# Side-chain substitutions in a minibinder against acylphosphatase

The starting design is a helical minibinder of 66 residues that rests its third and fourth helices against an acylphosphatase from Halanaerobiales. All structures and binding outcomes described here are computed predictions, not assay results.

Target sequence: MESKVRKHLYISGHVQGVGFRWYTNQQANNLGITGWVKNLNDGRVEAVLVGDKLKVNKMIDLIKQGSPLSEVEDLEIIDEEFQDEFSKFKVKY

Starting design: SPAFAAQVAGMSEEEARRLLQQLVVIFRERGDDKTGDAAQKKMPNASLETLKEILRGVMEEFRREQ

Predicted complex (target, then binder):
């Protein structure tokens, strides 16, 4: 079994306009995680994290902490089938 | 941007606090009092590294909104 996972996140709280996407991008690059993060029109942040299971779990903990001005109030995590579809982590707009 | 990232990396604590105070004004002028209040609360006690992290993230979001 491969140790790679794909997780789809919906992040709620004071998470837009507070540097949250740049924080997420920085942490993903540090951990070697691919995928993306974007703001949703309803005020949430959406992310897809692909990488080593332990690194993705660490990433989720960092997302719960959030950027310094953010306040993460809820986090929905959806396990998805691993597909090696990303070469880097991107901020989407 | 790379130029702004380099500028932030070289900032003194006093320079970072001064810029963050200007951002507090901007947040409030745009009607984002919650972010402005959060930033104001952080200024007195935040480490230089925390100040720089705030500046990097928030300013990149402002640039992208342009």
């Amino acid at each position: 079994m491969e140790s790679k996972v794909r997780k789809h996140l919906y992040i709620s709280g004071h998470v837009q306009g507070v540097g949250f996407r740049w924080y997420t991008n920085q942490q993903a690059n540090n951990l070697g995680i691919t995928g993306w993060v974007k703001n949703l029109n309803d005020g949430r942040v959406e992310a897809v994290l692909v990488g080593d299971k332990l690194k993705v779990n660490k990433m989720i903990d960092l997302i719960k902490q959030g950027s310094p001005l953010s306040e993460v109030e809820d986090l929905e995590i959806i396990d998805e089938e691993f597909q090696d579809e990303f070469s880097k982590f991107k901020v989407k707009y | 941007s790379p130029a702004f990232a380099a500028q932030v990396a070289g900032m003194s604590e006093e320079e970072a606090r001064r810029l963050l105070q200007q951002l507090v004004v901007i947040f409030r002028e745009r009607g984002d009092d919650k972010t402005g209040d959060a930033a104001q609360k952080k200024m007195p006690n935040a480490s230089l590294e925390t100040l720089k992290e705030i500046l990097r993230g928030v300013m990149e979001e402002f640039r992208r909104e342009q």

On binder helix 3, K34 packs against the target's H14, a strand residue, while T35 hydrogen-bonds to H14 and touches V18. Binder A39, along with T50, E53 and I54 of helix 4, covers the target's P68–L69 loop.

Farther along helix 4, V58 meets target V18 and E60 lies against target W22. Binder E61 hydrogen-bonds to the target backbone at G17, G19 and F20, and binder R64 packs against and hydrogen-bonds to target Y93.

Each variant is built on, and compared with, the best design so far, called the template.

## 1. K34R

K34R is expected to leave binding about as it is. Arginine keeps the lysine's packing against target H14 and adds salt bridges to the target's strand residues E71 and E73. Exposed ion pairs often yield little, because both partners must give up water and mobility, which may be the case here. The template keeps K34.

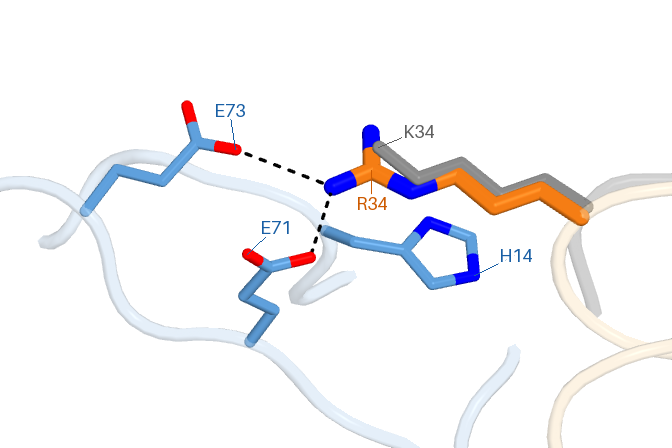
K34R beside target H14, E71 and E73, with the old side chain in gray, the new one in orange and target residues in blue. The close-ups each come from a single predicted structure, whose polar contacts are dashed; the text goes by what most predictions agree on, which may be fewer bonds.

## 2. E53R

E53R pushes predicted binding sharply downward. The glutamate on helix 4 packs against target P68, whereas the arginine variant cannot be placed reliably on the target. The greater length or the reversed charge could be responsible, but the original contact does not tell us which. E53 stays.

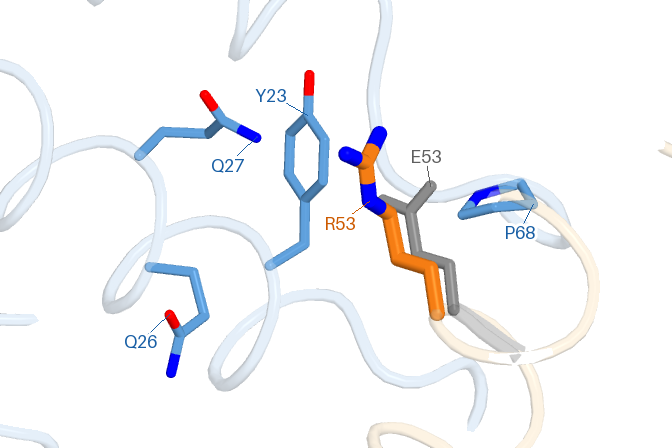
E53R with the target's Y23, Q26, Q27 and P68.

## 3. F27Q and E61K

Carrying F27Q and E61K, the modelled complex appears far less stable than the template's. Binder F27, on helix 2, only grazes target G17, while E61 bonds to the backbone from G17 to F20. The variant has no dependable binding arrangement. Lysine cannot accept hydrogen bonds from backbone NH groups as a carboxylate does, but losing the phenylalanine could also disturb the binder's fold. Neither substitution is kept.

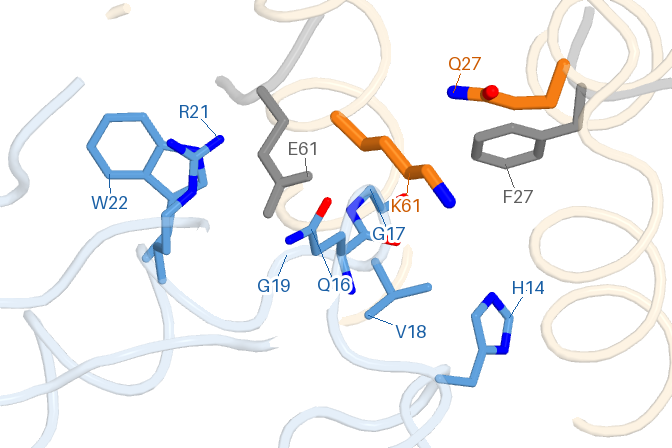
E61K and F27Q, laid onto the earlier design's pose, with target H14, Q16, G17, V18, G19, R21 and W22.

## 4. K34Y

If K34Y is made, the template is predicted to remain the better binder. Tyrosine retains the packing on target H14, reaches V18 and hydrogen-bonds to the backbone of L69, and binder A38 now touches L69 too. However, binder T35 loses its hydrogen bond to H14. That loss, or the removal of a positive charge near target E71 and E73, may outweigh the additions. K34 is retained.

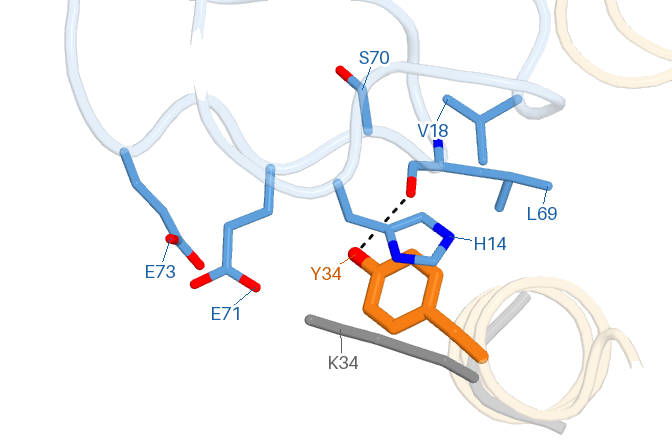
K34Y among target H14, V18, L69, S70, E71 and E73.

## 5. I54F

I54F is expected to weaken binding severely. The isoleucine on helix 4 packs against both P68 and L69 of the target, a good match of aliphatic surfaces. With phenylalanine, no convincing complex emerges. A rigid ring is probably too bulky for this space, even though it is also hydrophobic. The template keeps I54.

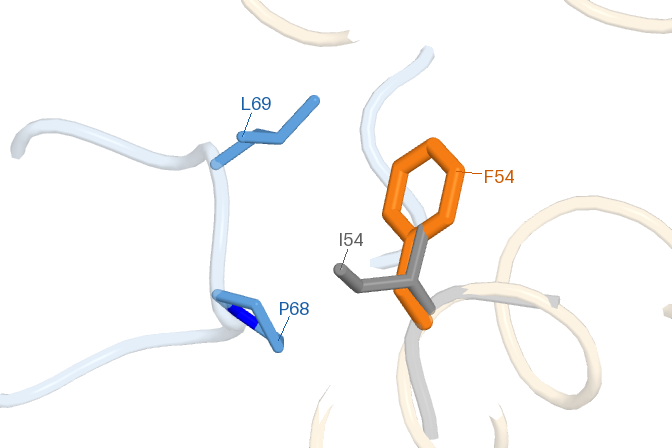
I54F at the target's P68 and L69.

## 6. G57A

G57A sends predicted binding steeply downward. The glycine on helix 4 makes only slight contact with target G19 and W22, yet adding one methyl group leaves the binder's placement uncertain. Alanine normally stabilizes a helix, so the likelier problem is space: glycine may be what lets the helix approach the target so closely. G57 stays.

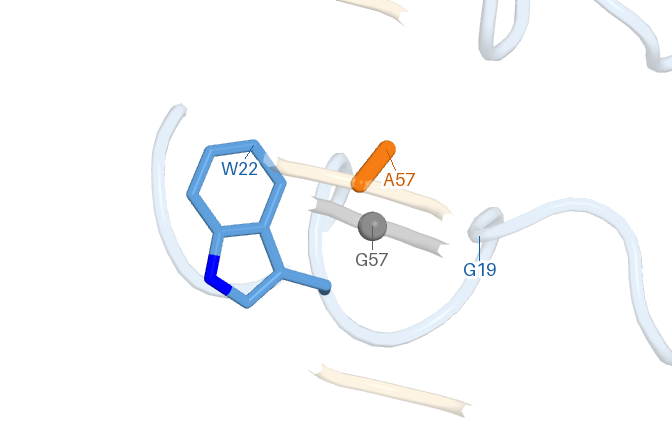
G57A facing target G19 and W22.

## 7. I54W and R64D

With I54W and R64D, the predicted complex appears much less stable than the template's. Binder I54 ordinarily sits on target P68 and L69, and R64 engages Y93, but this variant has no well-defined position on the target. Tryptophan plausibly repeats the crowding inferred for phenylalanine, while aspartate may be too short to reach Y93. Their separate effects are unknown, and both are discarded.

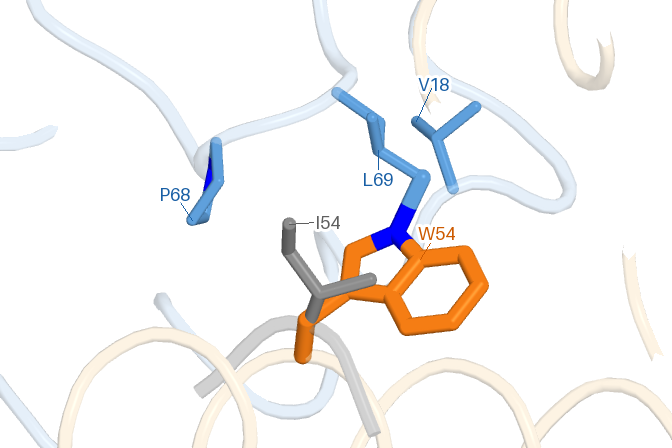
I54W with target V18, P68 and L69.

## 8. R64H

If R64H is made, the template is predicted to be outperformed. Histidine, near the end of helix 4, keeps the packing against target Y93 but gives up the arginine's hydrogen bond. A compact ring may settle against tyrosine at less cost in flexibility than a long chain, although the contacts alone do not explain the gain.

This variant becomes the template. In it, binder E61 packs on target G17 and G19 and forms a salt bridge with R21, in place of its earlier backbone hydrogen bonds.

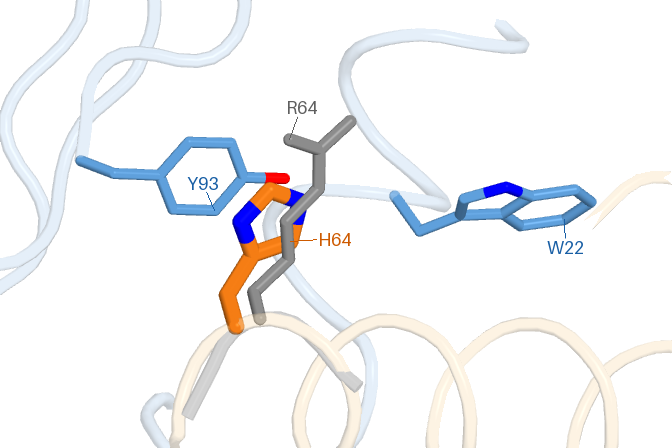
R64H with target W22 and Y93.

## 9. E61H

E61H is expected to weaken binding greatly. The glutamate lies against the target's G17–G19 loop and pairs with R21 in the adjoining helix. Histidine gives no trustworthy model of the complex. It can form hydrogen bonds, but it lacks the negative charge that this site seems to require. E61 is retained.

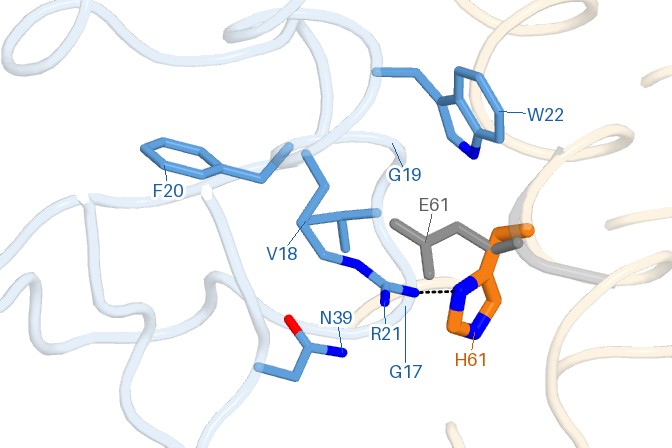
E61H near target G17 through W22 and N39.

## 10. A39Q and H64Q

Together, A39Q and H64Q drive predicted binding far downward. In the template, A39 on helix 3 packs against target L69 and H64 against Y93. With two glutamines, how the binder sits is unresolved. One puts a larger, polar group against a leucine and the other removes a ring from beside a tyrosine, so either could be at fault. Neither is carried forward.

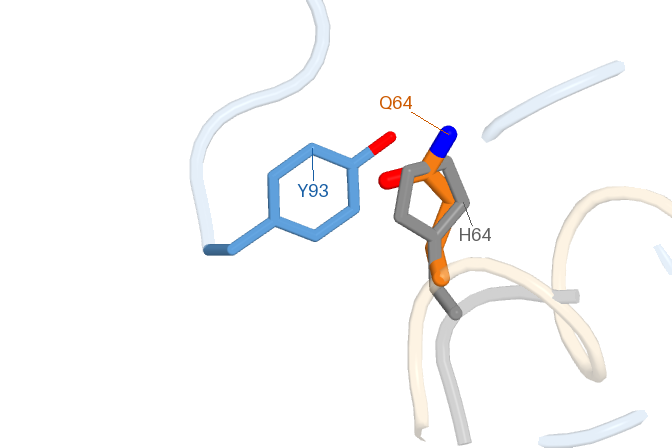
H64Q beside target Y93.

## 11. E61L

Carrying E61L, the modelled complex appears far less stable than the template's. Leucine is close to glutamate in size and might be expected to cover target G17 and G19, but it cannot form the salt bridge with R21. No reliable bound arrangement is found, which suggests that filling this polar site is not enough. The glutamate stays.

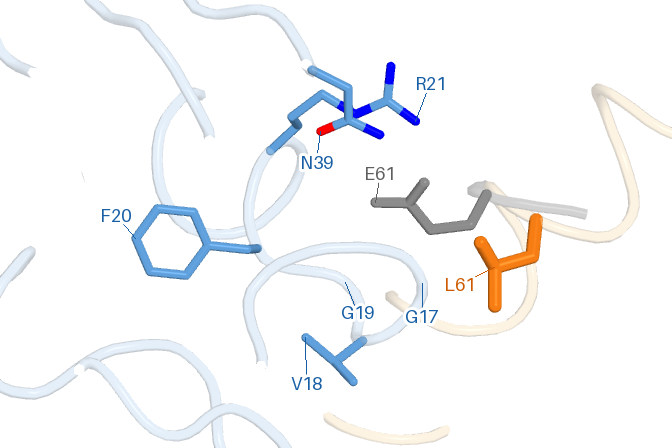
E61L with target G17 through R21 and N39.

## 12. E61Y

If E61Y is made, the template is predicted to be the better binder by a wide margin. Tyrosine puts a large, neutral ring where glutamate meets the target's glycines and R21, and the binder again lacks a credible placement. Since histidine and leucine fare similarly, the missing charge is the simplest shared explanation. The template is unchanged.

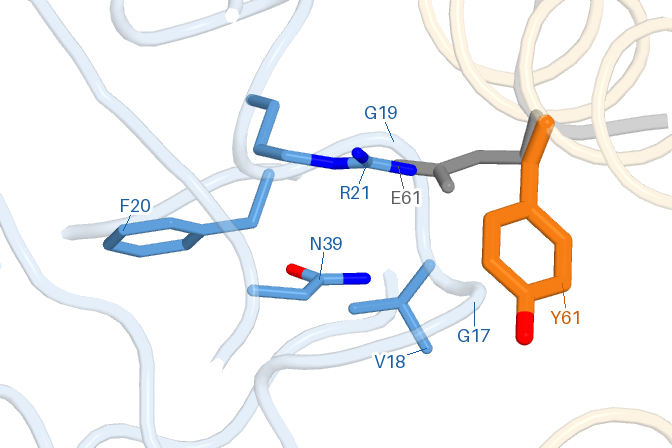
E61Y with target G17 through R21 and N39.

## 13. K34A and H64R

K34A with H64R is expected to weaken binding substantially. Alanine scarcely reaches target H14, against which the lysine packs. Arginine at 64 regains its hydrogen bond to target Y93 and keeps the packing, but it undoes the favorable substitution of variant 8. That reversal and the reduced cover of H14 probably both contribute, in unknown shares. K34 and H64 remain.

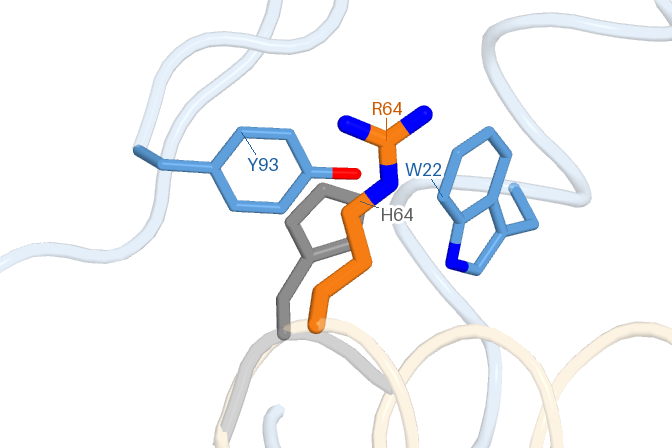
H64R with target W22 and Y93.

## 14. K42D

K42D pushes predicted binding a long way downward. The lysine on helix 3 only brushes target P68 and L69, yet the aspartate variant cannot be positioned with any certainty. So light a contact does not account for the result. Aspartate is a poor helix former, and reversing the charge may also unsettle the binder itself. K42 stays.

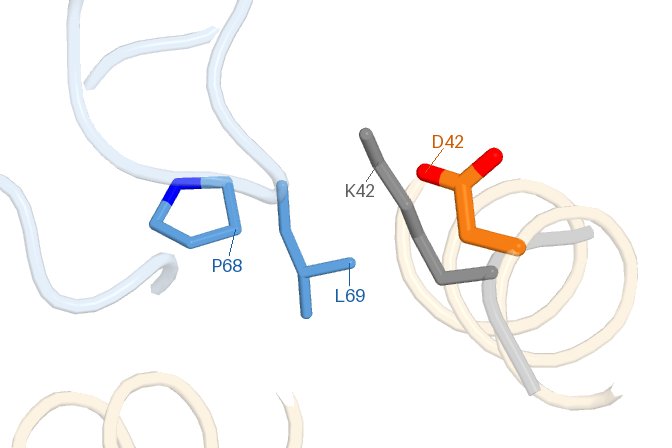
K42D near target P68 and L69.

## 15. E61D

Carrying E61D, the predicted complex appears more stable than the template's. Aspartate keeps the salt bridge to target R21 and the packing on G17. It no longer packs on G19, but it gains hydrogen bonds to the backbone of V18 and G19.

Glycine-rich loops leading into a helix often present backbone NH groups that cradle an anion. Being one methylene shorter seems to let the carboxylate engage both that backbone and the arginine. The D61 variant becomes the template.

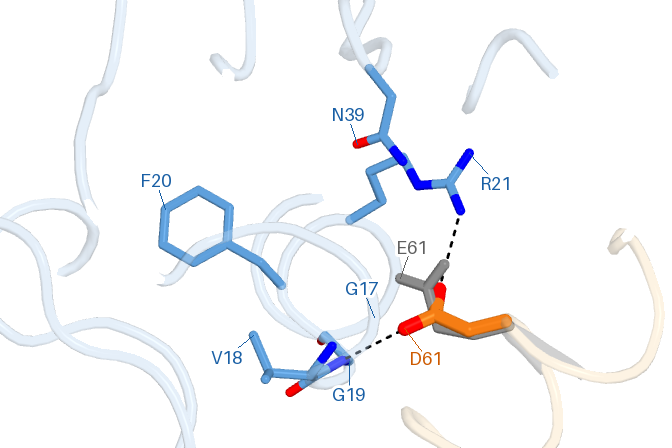
E61D with target G17 through R21 and N39.

## 16. K34R with D61 and H64 in place

If K34R is made on this template, the two designs are predicted to bind about equally well. Here the lysine already packs on target H14 and forms a salt bridge with E71. Arginine preserves both and adds a bridge to E73. As in variant 1, extra ion pairing brings no clear benefit, perhaps because it is exposed to water. K34 is retained.

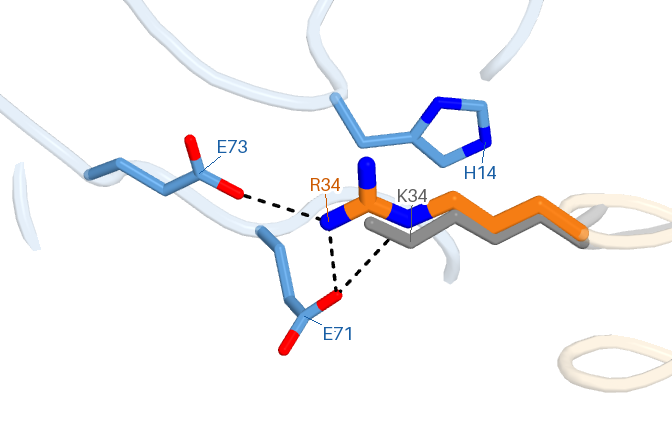
K34R with target H14, E71 and E73.

## 17. G57S

G57S is expected to weaken binding drastically. Serine adds a small polar side chain where glycine just skims target G19 and W22, and no secure model of the complex results. Alanine and serine differ in polarity but share a beta carbon, so their similar outcomes point to a lack of room. The template keeps G57.

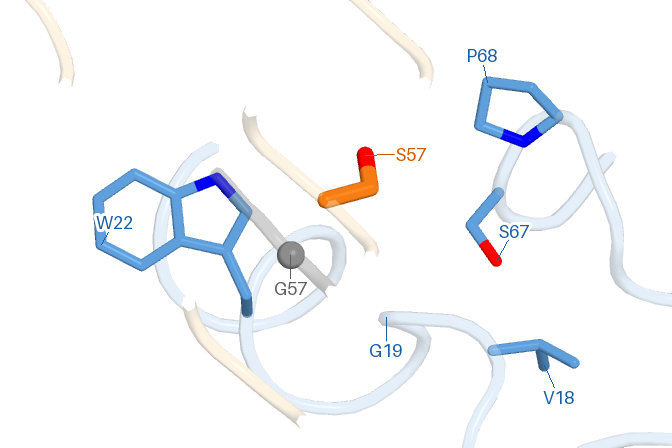
G57S among target V18, G19, W22, S67 and P68.

## 18. R56F and D61T

R56F with D61T sends predicted binding sharply downward. On helix 4, phenylalanine packs against target W22 just as arginine does. Threonine still touches target G17 but loses the aspartate's backbone hydrogen bonds and its salt bridge to R21. Binder E65 pairs with R21 instead, without rescuing the variant. The missing carboxylate at 61 is the likelier cause, given the other substitutions there, although R56F is not tested alone. Both are discarded.

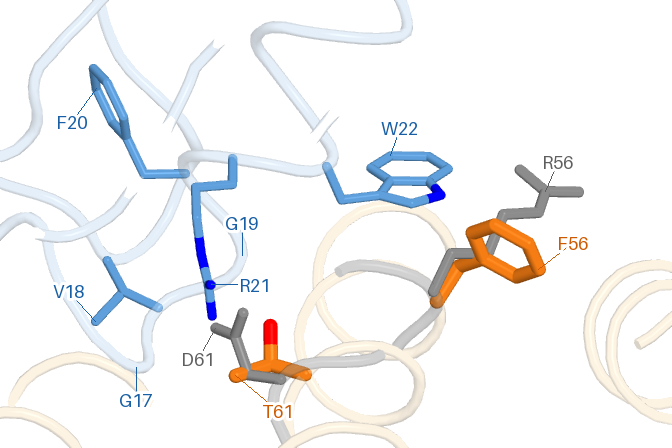
D61T and R56F with target G17 through W22.

## 19. K34R and E60D

With K34R and E60D, the modelled complex appears more stable than the template's. Arginine again keeps the contacts with target H14 and E71 and adds E73. Aspartate at 60, on helix 4, preserves both the glutamate's packing on target W22 and the hydrogen bond it makes to Y93 in the template. Binder V58 loses its contact with target V18.

K34R alone makes little difference on this same template, so the gain appears to need E60D, by itself or in concert with the arginine. A shorter side chain may hold the same contacts with less lost flexibility, but the contacts themselves do not reveal the reason. Both substitutions are kept.

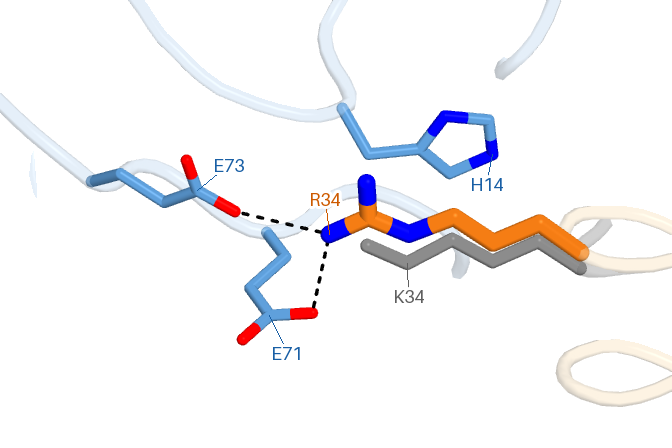
K34R beside target H14, E71 and E73.

## What the target asks of a binder

The best design overall is variant 19, which carries K34R, E60D, E61D and R64H. It is predicted to bind far better than the starting design, and its interface is modelled with confidence.

Final design: SPAFAAQVAGMSEEEARRLLQQLVVIFRERGDDRTGDAAQKKMPNASLETLKEILRGVMDDFRHEQ

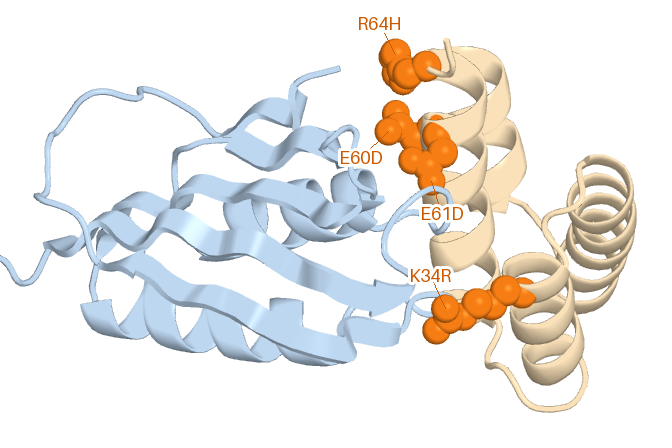
The final complex, with the target in pale blue, the binder in pale orange and the side chains that differ from the start as orange spheres.

The predictions most clearly favor a carboxylate at binder position 61, preferably aspartate, which engages both the backbone of the target's G17–G19 loop and R21. Every variant with a neutral or positive residue there fares much worse. One helical turn earlier, position 57 favors glycine, apparently having no room even for alanine or serine.

Against target P68 and L69, the favored arrangement is close packing by modest side chains, including binder A38, A39, T50 and I54. Aromatic rings at 54 are best avoided, as are charge reversals at the flanking K42 and E53.

Around target W22 and Y93, the predictions favor aspartate at 60, tested only alongside R34, and histidine over arginine at 64, with binder R56 also lying on W22. At target H14, they favor a long, positive side chain at 34, either lysine or arginine, with T35 keeping its hydrogen bond. Across this surface, added bulk and extra contacts are poor guides to predicted binding, and each gain involves a shorter side chain that keeps its main partner.